Student: The target is an HPr family phosphocarrier from Eubacteriales, with this sequence: MKEEVNGMSKKEIIVSNVSEEHNNPIAELVQVACRFDSEIILESDNRRINAKSIMGIMAFNPSKGMTVNIEANGEDEQEALVAMEKFLVCE

The starting nanobody is: EVQLVESGGGLVQAGGSLRLSCAASGFTFSIYDMDWYRQAPGKQRVVVASISEYGDTYYSNSVKGRFTISRDNAKNTVYLQMNSLKPEDTAVYYCAALALRRYGPTKKYWGQGTQVTVSS

The two are predicted to dock like this:
Amino acid sequence: MKEEVNGMSKKEIIVSNVSEEHNNPIAELVQVACRFDSEIILESDNRRINAKSIMGIMAFNPSKGMTVNIEANGEDEQEALVAMEKFLVCE
Amino acid sequence: EVQLVESGGGLVQAGGSLRLSCAASGFTFSIYDMDWYRQAPGKQRVVVASISEYGDTYYSNSVKGRFTISRDNAKNTVYLQMNSLKPEDTAVYYCAALALRRYGPTKKYWGQGTQVTVSS
Repeated sequence: MKEEVNGMSKKEIIVSNVSEEHNNPIAELVQVACRFDSEIILESDNRRINAKSIMGIMAFNPSKGMTVNIEANGEDEQEALVAMEKFLVCE
Repeated sequence: EVQLVESGGGLVQAGGSLRLSCAASGFTFSIYDMDWYRQAPGKQRVVVASISEYGDTYYSNSVKGRFTISRDNAKNTVYLQMNSLKPEDTAVYYCAALALRRYGPTKKYWGQGTQVTVSS
């Protein structure tokens, strides 16, 4: 018997003016990610980083106009995806 | 089991200094990013500083120039030197650890915290 059990949630977004709209965007983004139990990955141009990593987010350097894939996998993955998107598009 | 134990907190006058230590065990310390977070009463836990396995550092804007994070891999210990302390630095300070993604699924581990109180 074959069961499709769980996929991750994904969304592609274009990063907005995070440096203008957030006081400390690197720290704030990590803090958003750390609210959720799900694993959260940001990917752009074949670079993949754990969104709960300060060093990862610094190296990733999400900036206006950057195309980012957000992946979330866990019990709260939908809530995580929504929160990460809202932060990065400044909504 | 992973353990992170903070120490060095206490009561200090504004303008003073404290050095926090976090002793780590139960994992390969040298391949983990190490962070300091703090939580003021009634507030969310926020990041203060981070140091990578390679020694690269990050500081929040509120502490940059005043705080220094460092690590000693031989002692499995991360430090936070806090200078020019202000009353707004009053918080419980937490040590945290996160493995790099290349080592499989990652979980952020947290210590119990150490209280820092800065009086004016």

Tutor: All the structures and outcomes here are computed predictions, untested by experiment.

Student: Numbering each chain sequentially, is the binder edit Ser52Phe bad news for binding?

Tutor: Yes, it is predicted to be very bad news. Ser52, in the binder's CDR2 loop, rests against Met55 on a target helix. With phenylalanine there, no reliable binding pose emerges, perhaps because the ring needs more room than the site offers. The starting design remains our template, the best design so far and the base for each new edit.

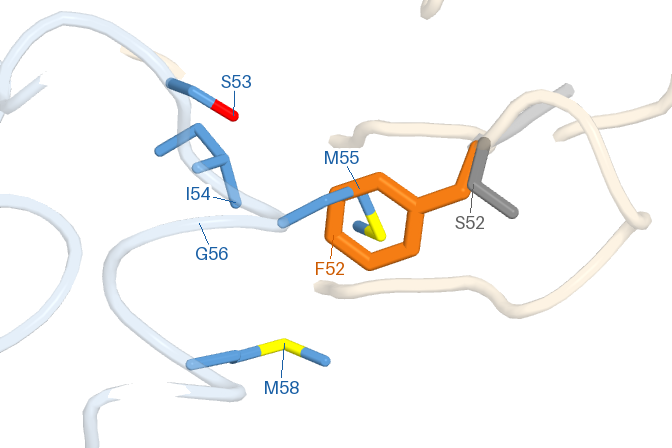
Ser52Phe is overlaid on the template's pose, with the old side chain gray, the new one orange, and target residues including Ile54 and Met55 blue. Dashes in these pictures mark polar contacts in a single prediction; some don't hold up in repeat predictions, and the text doesn't count them.

Student: If we swap in Ile51Glu/Ser52Phe, does the binder hold onto the target any differently?

Tutor: Yes, its predicted hold is far worse. Binder Ile51 only grazes target Met55, while Ser52 sits against it, and the variant has no dependable pose. Ser52Phe does comparable harm alone, so all we learn about the glutamate is that it fails to rescue it.

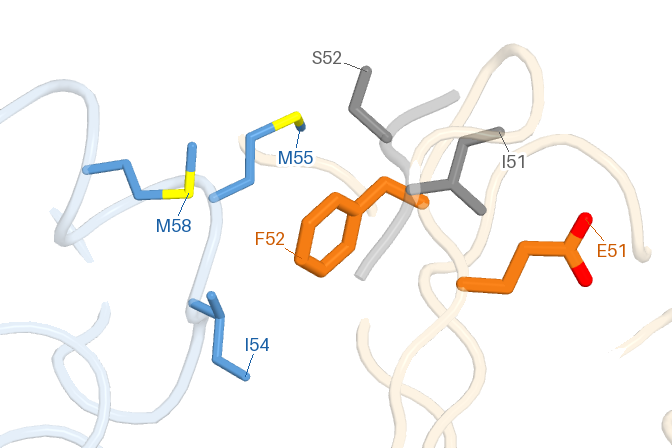
Ile51Glu/Ser52Phe is shown with target Ile54, Met55 and Met58.

Student: How's binding affected by Tyr58Asn?

Tutor: Very negatively, the prediction says. This CDR2 tyrosine hydrogen-bonds to target Asn24 and lies against the target's helical residues Ala27, Ile54 and Met58. The asparagine variant cannot be placed with confidence. Asparagine can form hydrogen bonds too, but it is probably too short and polar to cover that hydrophobic patch.

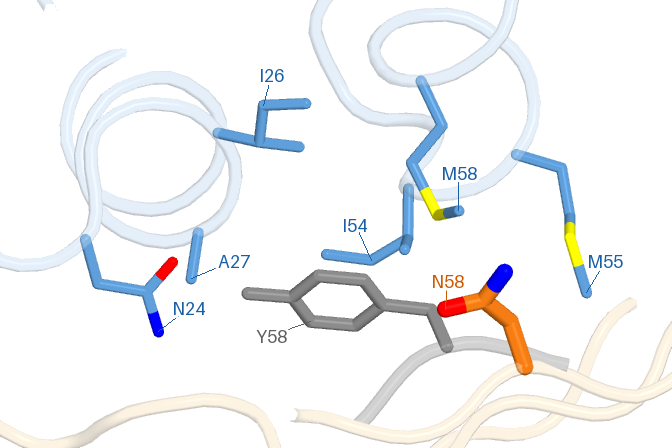
Tyr58Asn appears with target residues including Asn24, Ala27, Ile54 and Met58.

Student: Is Leu98Lys bad news for binding?

Tutor: Yes, predicted binding is much worse. Leu98, in the binder's CDR3, leans on Lys52 and Ser53 in a target loop, and the edit leaves no convincing pose. A plausible reason is that it trades a nonpolar contact for a positive charge beside the target's own lysine.

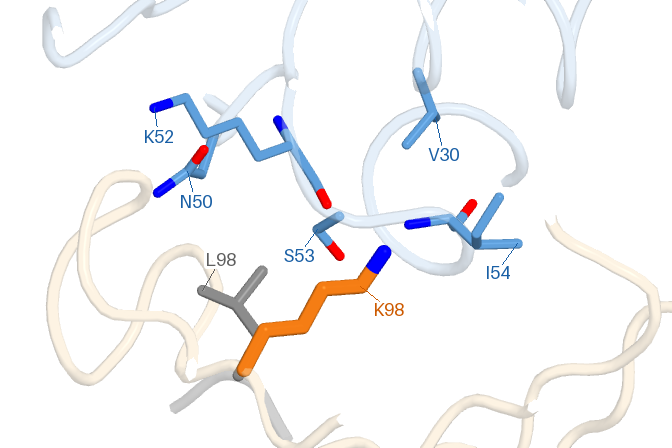
Leu98Lys is overlaid on the template's pose near target Asn50, Lys52 and Ser53.

Student: If we swap in Ala99Asn, does the binder hold on any differently?

Tutor: Yes, it is predicted to hold on better. Ala99 in CDR3 has no consistent contact with the target, whereas asparagine just brushes Asn50 on a target strand. A polar amide may suit that neighbor, though so faint a contact hardly explains the gain. Ala99Asn joins the template.

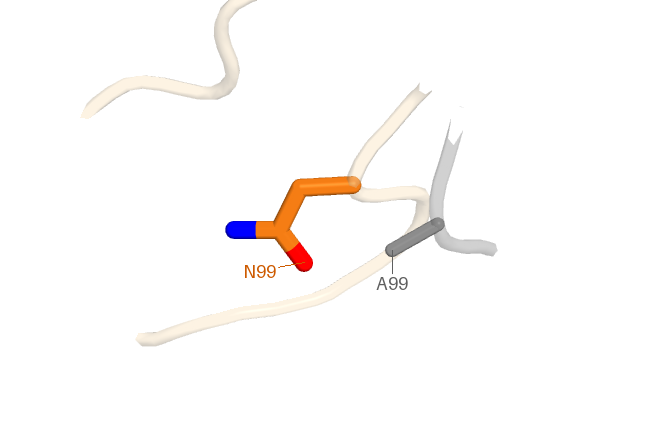
Ala99Asn is shown with no target residue near enough to be drawn.

Student: How's binding affected by Ser52Trp?

Tutor: Negatively, with a large predicted loss. The small serine fits against target Met55, but with tryptophan the binder finds no trustworthy position. As with phenylalanine, crowding is the likely cause.

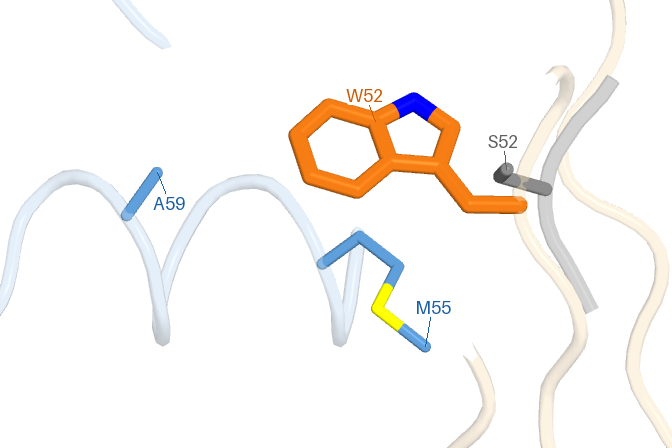
Ser52Trp is shown with target Met55 and Ala59.

Student: Would Tyr58Val/Leu98Tyr be bad news for binding?

Tutor: Yes, the computed result is far worse. In this template, binder Tyr58 covers target Ile54 and Met58, and binder Leu98 meets target Asn50, Lys52 and Ser53. The variant has no reliable pose. It may lose coverage at one site and crowd the other, but this round cannot separate the edits.

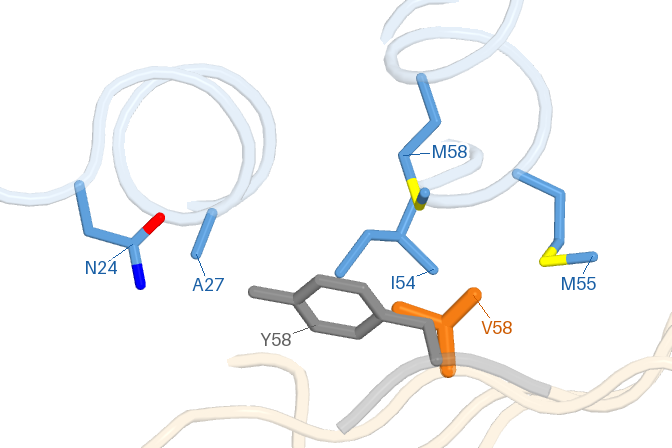
The Tyr58Val edit appears with target residues including Asn24, Ile54 and Met58.

Student: With Leu98Val swapped in, does the binder hold on any differently?

Tutor: Yes, its modelled hold improves. Valine keeps leucine's contacts with target Lys52 and Ser53 while giving up the one with Asn50. Elsewhere, binder Asp33 gains a hydrogen bond to target Ser53 and settles against Met55, and binder Asn99 gains a backbone-mediated hydrogen bond with target Asn50. The shorter, still nonpolar side chain may let these residues seat better. Leu98Val is carried forward alongside Ala99Asn.

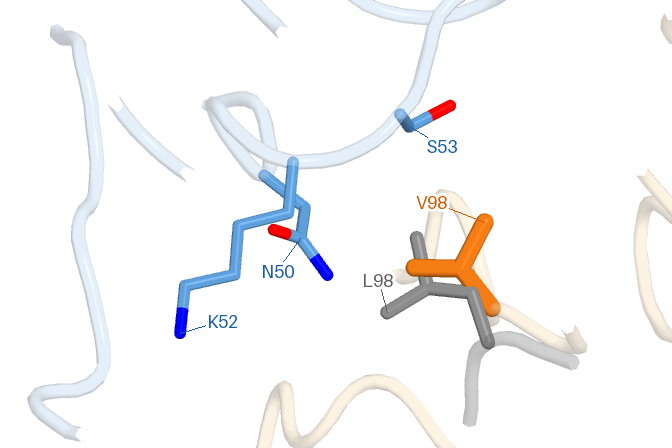
Leu98Val is shown with target Asn50, Lys52 and Ser53.

Student: How's binding affected by Ser50Ile?

Tutor: Very negatively, as modelled. The binder's Ser50, in CDR2, sits against target Ile54, and replacing it leaves the pose uncertain. Pairing two isoleucines sounds attractive, but hydrophobic contact helps only where it fits, and this space probably cannot take a larger, branched side chain.

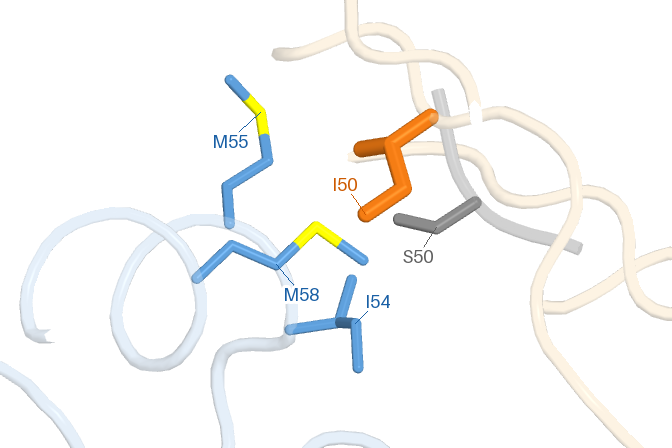
Ser50Ile appears with target Ile54, Met55 and Met58.

Student: Is Val98Tyr bad news for binding?

Tutor: Yes, predicted binding drops steeply. Valine nestles against target Lys52 and Ser53, while tyrosine yields no credible pose. Its ring may hold the binder away from that loop, which would fit valine's advantage over leucine and the poor showing of the long lysine.

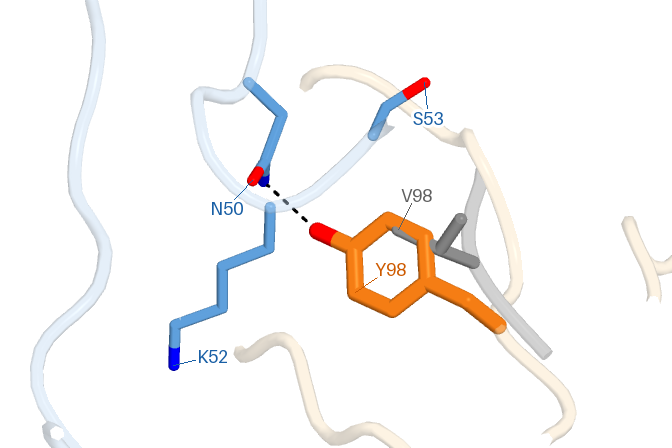
Val98Tyr is shown with target Asn50, Lys52 and Ser53.

Student: If we swap in Ser52Met, does the binder's hold change?

Tutor: Yes, it is expected to lose hold badly. Serine's contact with target Met55 gives way to a complex with no well-defined arrangement. Methionine is flexible, yet it fares like the two aromatic replacements, suggesting that the trouble is size more than ring shape.

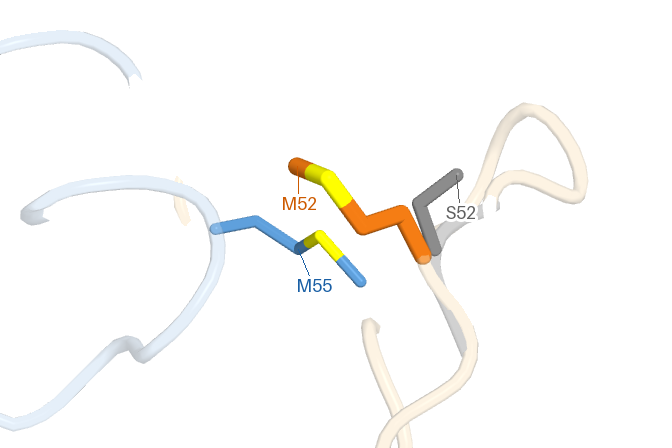
Ser52Met is overlaid on the template's pose beside target Met55.

Student: How's binding affected by Thr106Tyr?

Tutor: It isn't, really, according to the prediction. Thr106 in CDR3 has a backbone-mediated hydrogen bond with target Asn50. Tyrosine preserves it and also lies against the target's strand residues Glu39, Ile41 and Asn50. The contacts don't explain why that extra packing brings no clear benefit. The template keeps threonine.

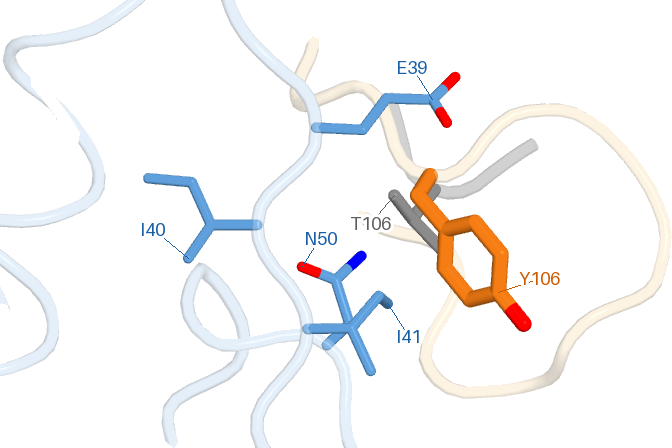
Thr106Tyr appears with target Glu39, Ile40, Ile41 and Asn50.

Student: Does Asp35Tyr spell bad news for binding?

Tutor: Yes, the predicted loss is large. Asp35, in the binder's CDR1, makes only glancing contact with target Ile54, yet tyrosine there leaves no dependable pose. Light contact need not mean spare room: the ring may crowd the interface, or losing the charge may disturb the binder locally.

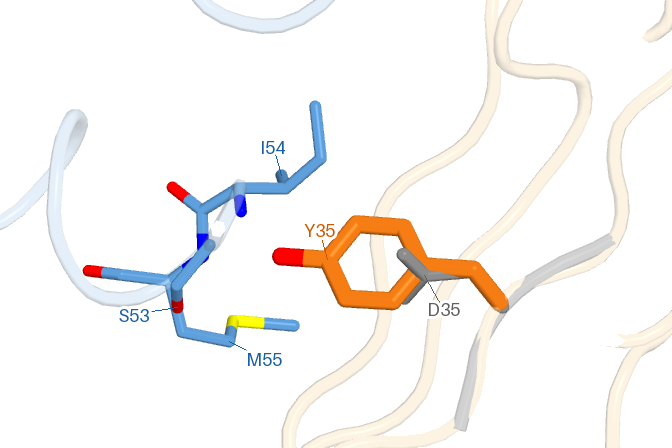
Asp35Tyr is overlaid on the template's pose near target Ser53, Ile54 and Met55.

Student: If we swap in Val98Tyr/Pro105Tyr, does the binder hold on any differently?

Tutor: Yes, its computed hold is much poorer. Binder Val98 touches target Lys52 and Ser53, while Pro105 in CDR3 has no lasting target contact. With both tyrosines, the binder's placement is unresolved. Val98Tyr is very damaging alone, so we cannot judge Pro105Tyr from this round.

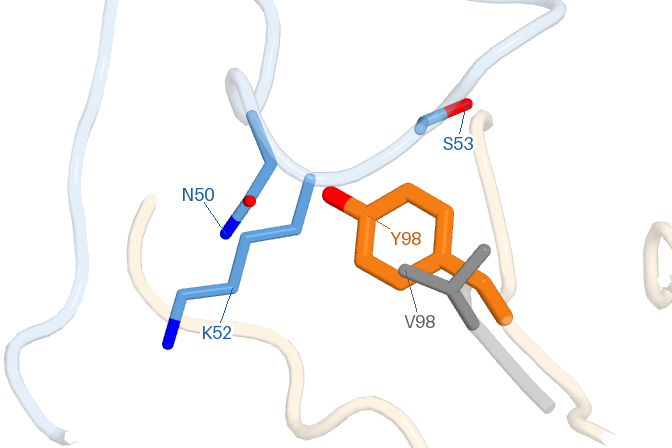
The Val98Tyr edit of this pair is shown with target Asn50, Lys52 and Ser53.

Student: How's binding affected by Asp33Phe?

Tutor: Negatively, by a wide predicted margin. Asp33 in CDR1 hydrogen-bonds to target Ser53 and rests on Met55, and the variant lacks a convincing pose. Phenylalanine could suit a methionine neighbor in principle, but it cannot make that hydrogen bond, and its bulk may add to the problem.

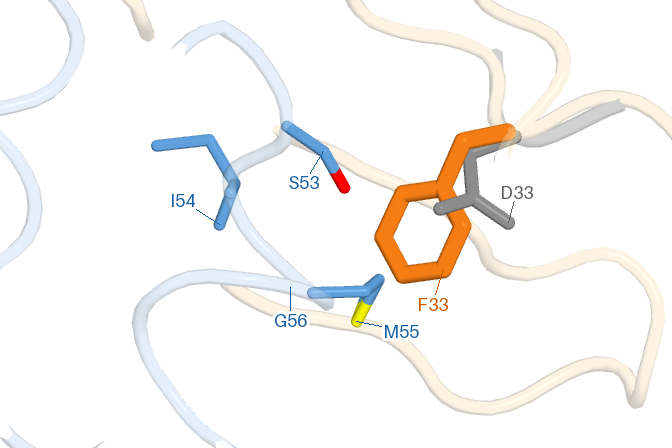
Asp33Phe is overlaid on the template's pose near target Ser53, Ile54, Met55 and Gly56.

Student: Is Ser50Phe bad news for binding?

Tutor: Yes, very bad news in the prediction. Serine lies against target Ile54, whereas phenylalanine gives no reliable placement. If isoleucine is already too large for this spot, a rigid aromatic ring would presumably be too large as well.

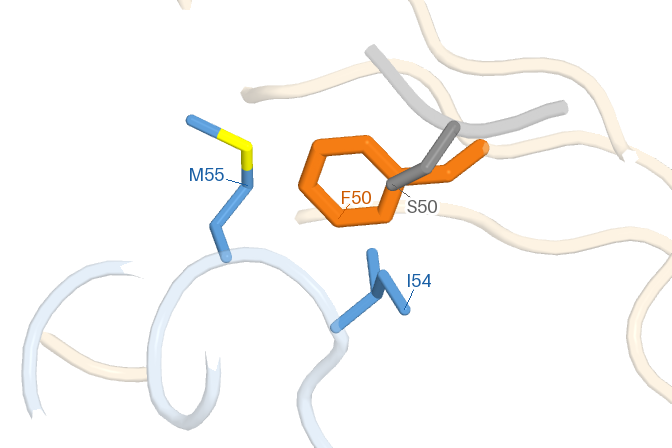
Ser50Phe appears with target Ile54 and Met55.

Student: With Ser50Leu swapped in, does the binder hold on any differently?

Tutor: Yes, its predicted hold falls sharply. In place of serine's fit against target Ile54, there is again no settled pose. Leucine branches farther from the backbone than isoleucine does, so the branch point seems not to be the issue. All three replacements add bulk and remove a hydroxyl, and either change could matter.

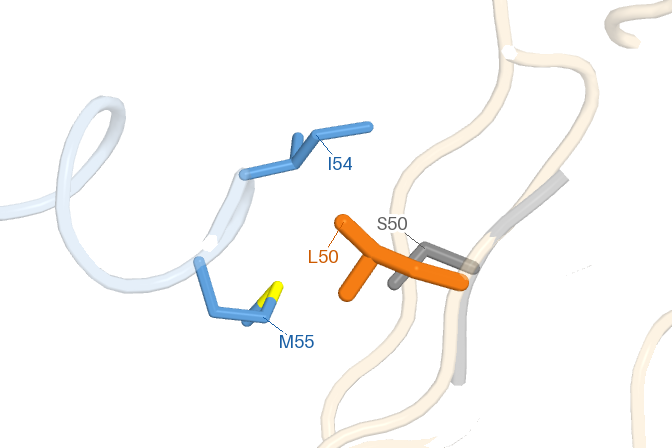
Ser50Leu is shown with target Ile54 and Met55.

Student: How's binding affected by Leu100Ser/Arg102Gly?

Tutor: Positively, with a large predicted gain. In the template's CDR3, Leu100 rests on target Gly56 and Arg102 has no stable target contact. Afterward, Ser100 forms a backbone-to-backbone hydrogen bond with target Asn50. Gly102 pairs the same way with target Arg48, with further hydrogen bonding between the two through backbone and side chain.

Both target residues lie in a strand, so the smaller serine and flexible glycine may let CDR3 lie along its edge. Neither edit is tried alone, so the credit belongs to the pair, and both enter the template.

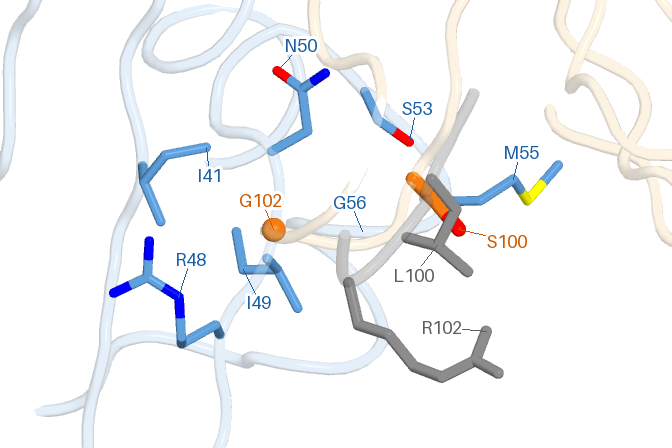
Leu100Ser/Arg102Gly appears with target residues including Arg48, Ile49, Asn50 and Gly56.

Student: Which design is best overall?

Tutor: The one carrying Leu98Val/Ala99Asn/Leu100Ser/Arg102Gly. It is predicted to bind far better than the start, and its interface is modelled with confidence. Its sequence is: EVQLVESGGGLVQAGGSLRLSCAASGFTFSIYDMDWYRQAPGKQRVVVASISEYGDTYYSNSVKGRFTISRDNAKNTVYLQMNSLKPEDTAVYYCAAVNSRGYGPTKKYWGQGTQVTVSS

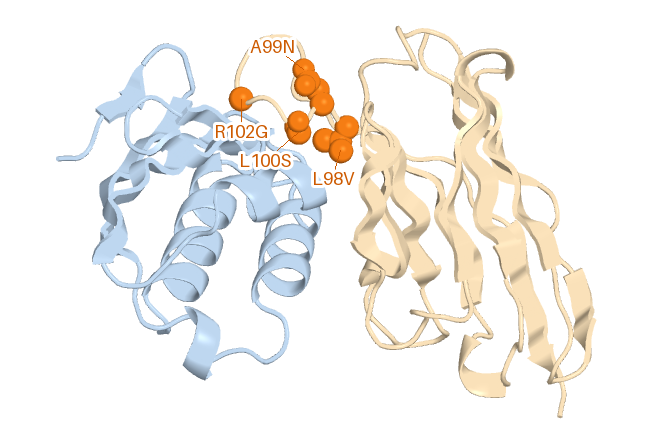
The whole final complex shows the target in pale blue and the binder in pale orange, with side chains that differ from the start as orange spheres.

Student: What does this target want from a binder?

Tutor: The predictions favor a close fit around target Ser53, Ile54 and Met55. On the binder, that means small serines at positions 50 and 52, Asp33 to hydrogen-bond with target Ser53, and the aromatic Tyr58 to cover target Ile54 and Met58 while reaching Asn24. Binder position 98 does best with compact, nonpolar valine against target Lys52 and Ser53.

They also favor a CDR3 that makes backbone hydrogen bonds along target Arg48 and Asn50, as it does with Asn99 and the Ser100 and Gly102 pair. Binder position 106 accepts threonine or tyrosine. The binder's framework residues Val46, Val47 and Trp110, along with Lys108 in CDR3, meet the target helix bearing Ala27, Gln31 and Cys34, but no edit tests their preferences.

What the predictions disfavor is bulk at binder positions 33, 35, 50 and 52, lysine or tyrosine at 98, and exchanging Tyr58 for a short polar residue. Overall, they favor compact side chains and well-placed backbone hydrogen bonds over added hydrophobic bulk.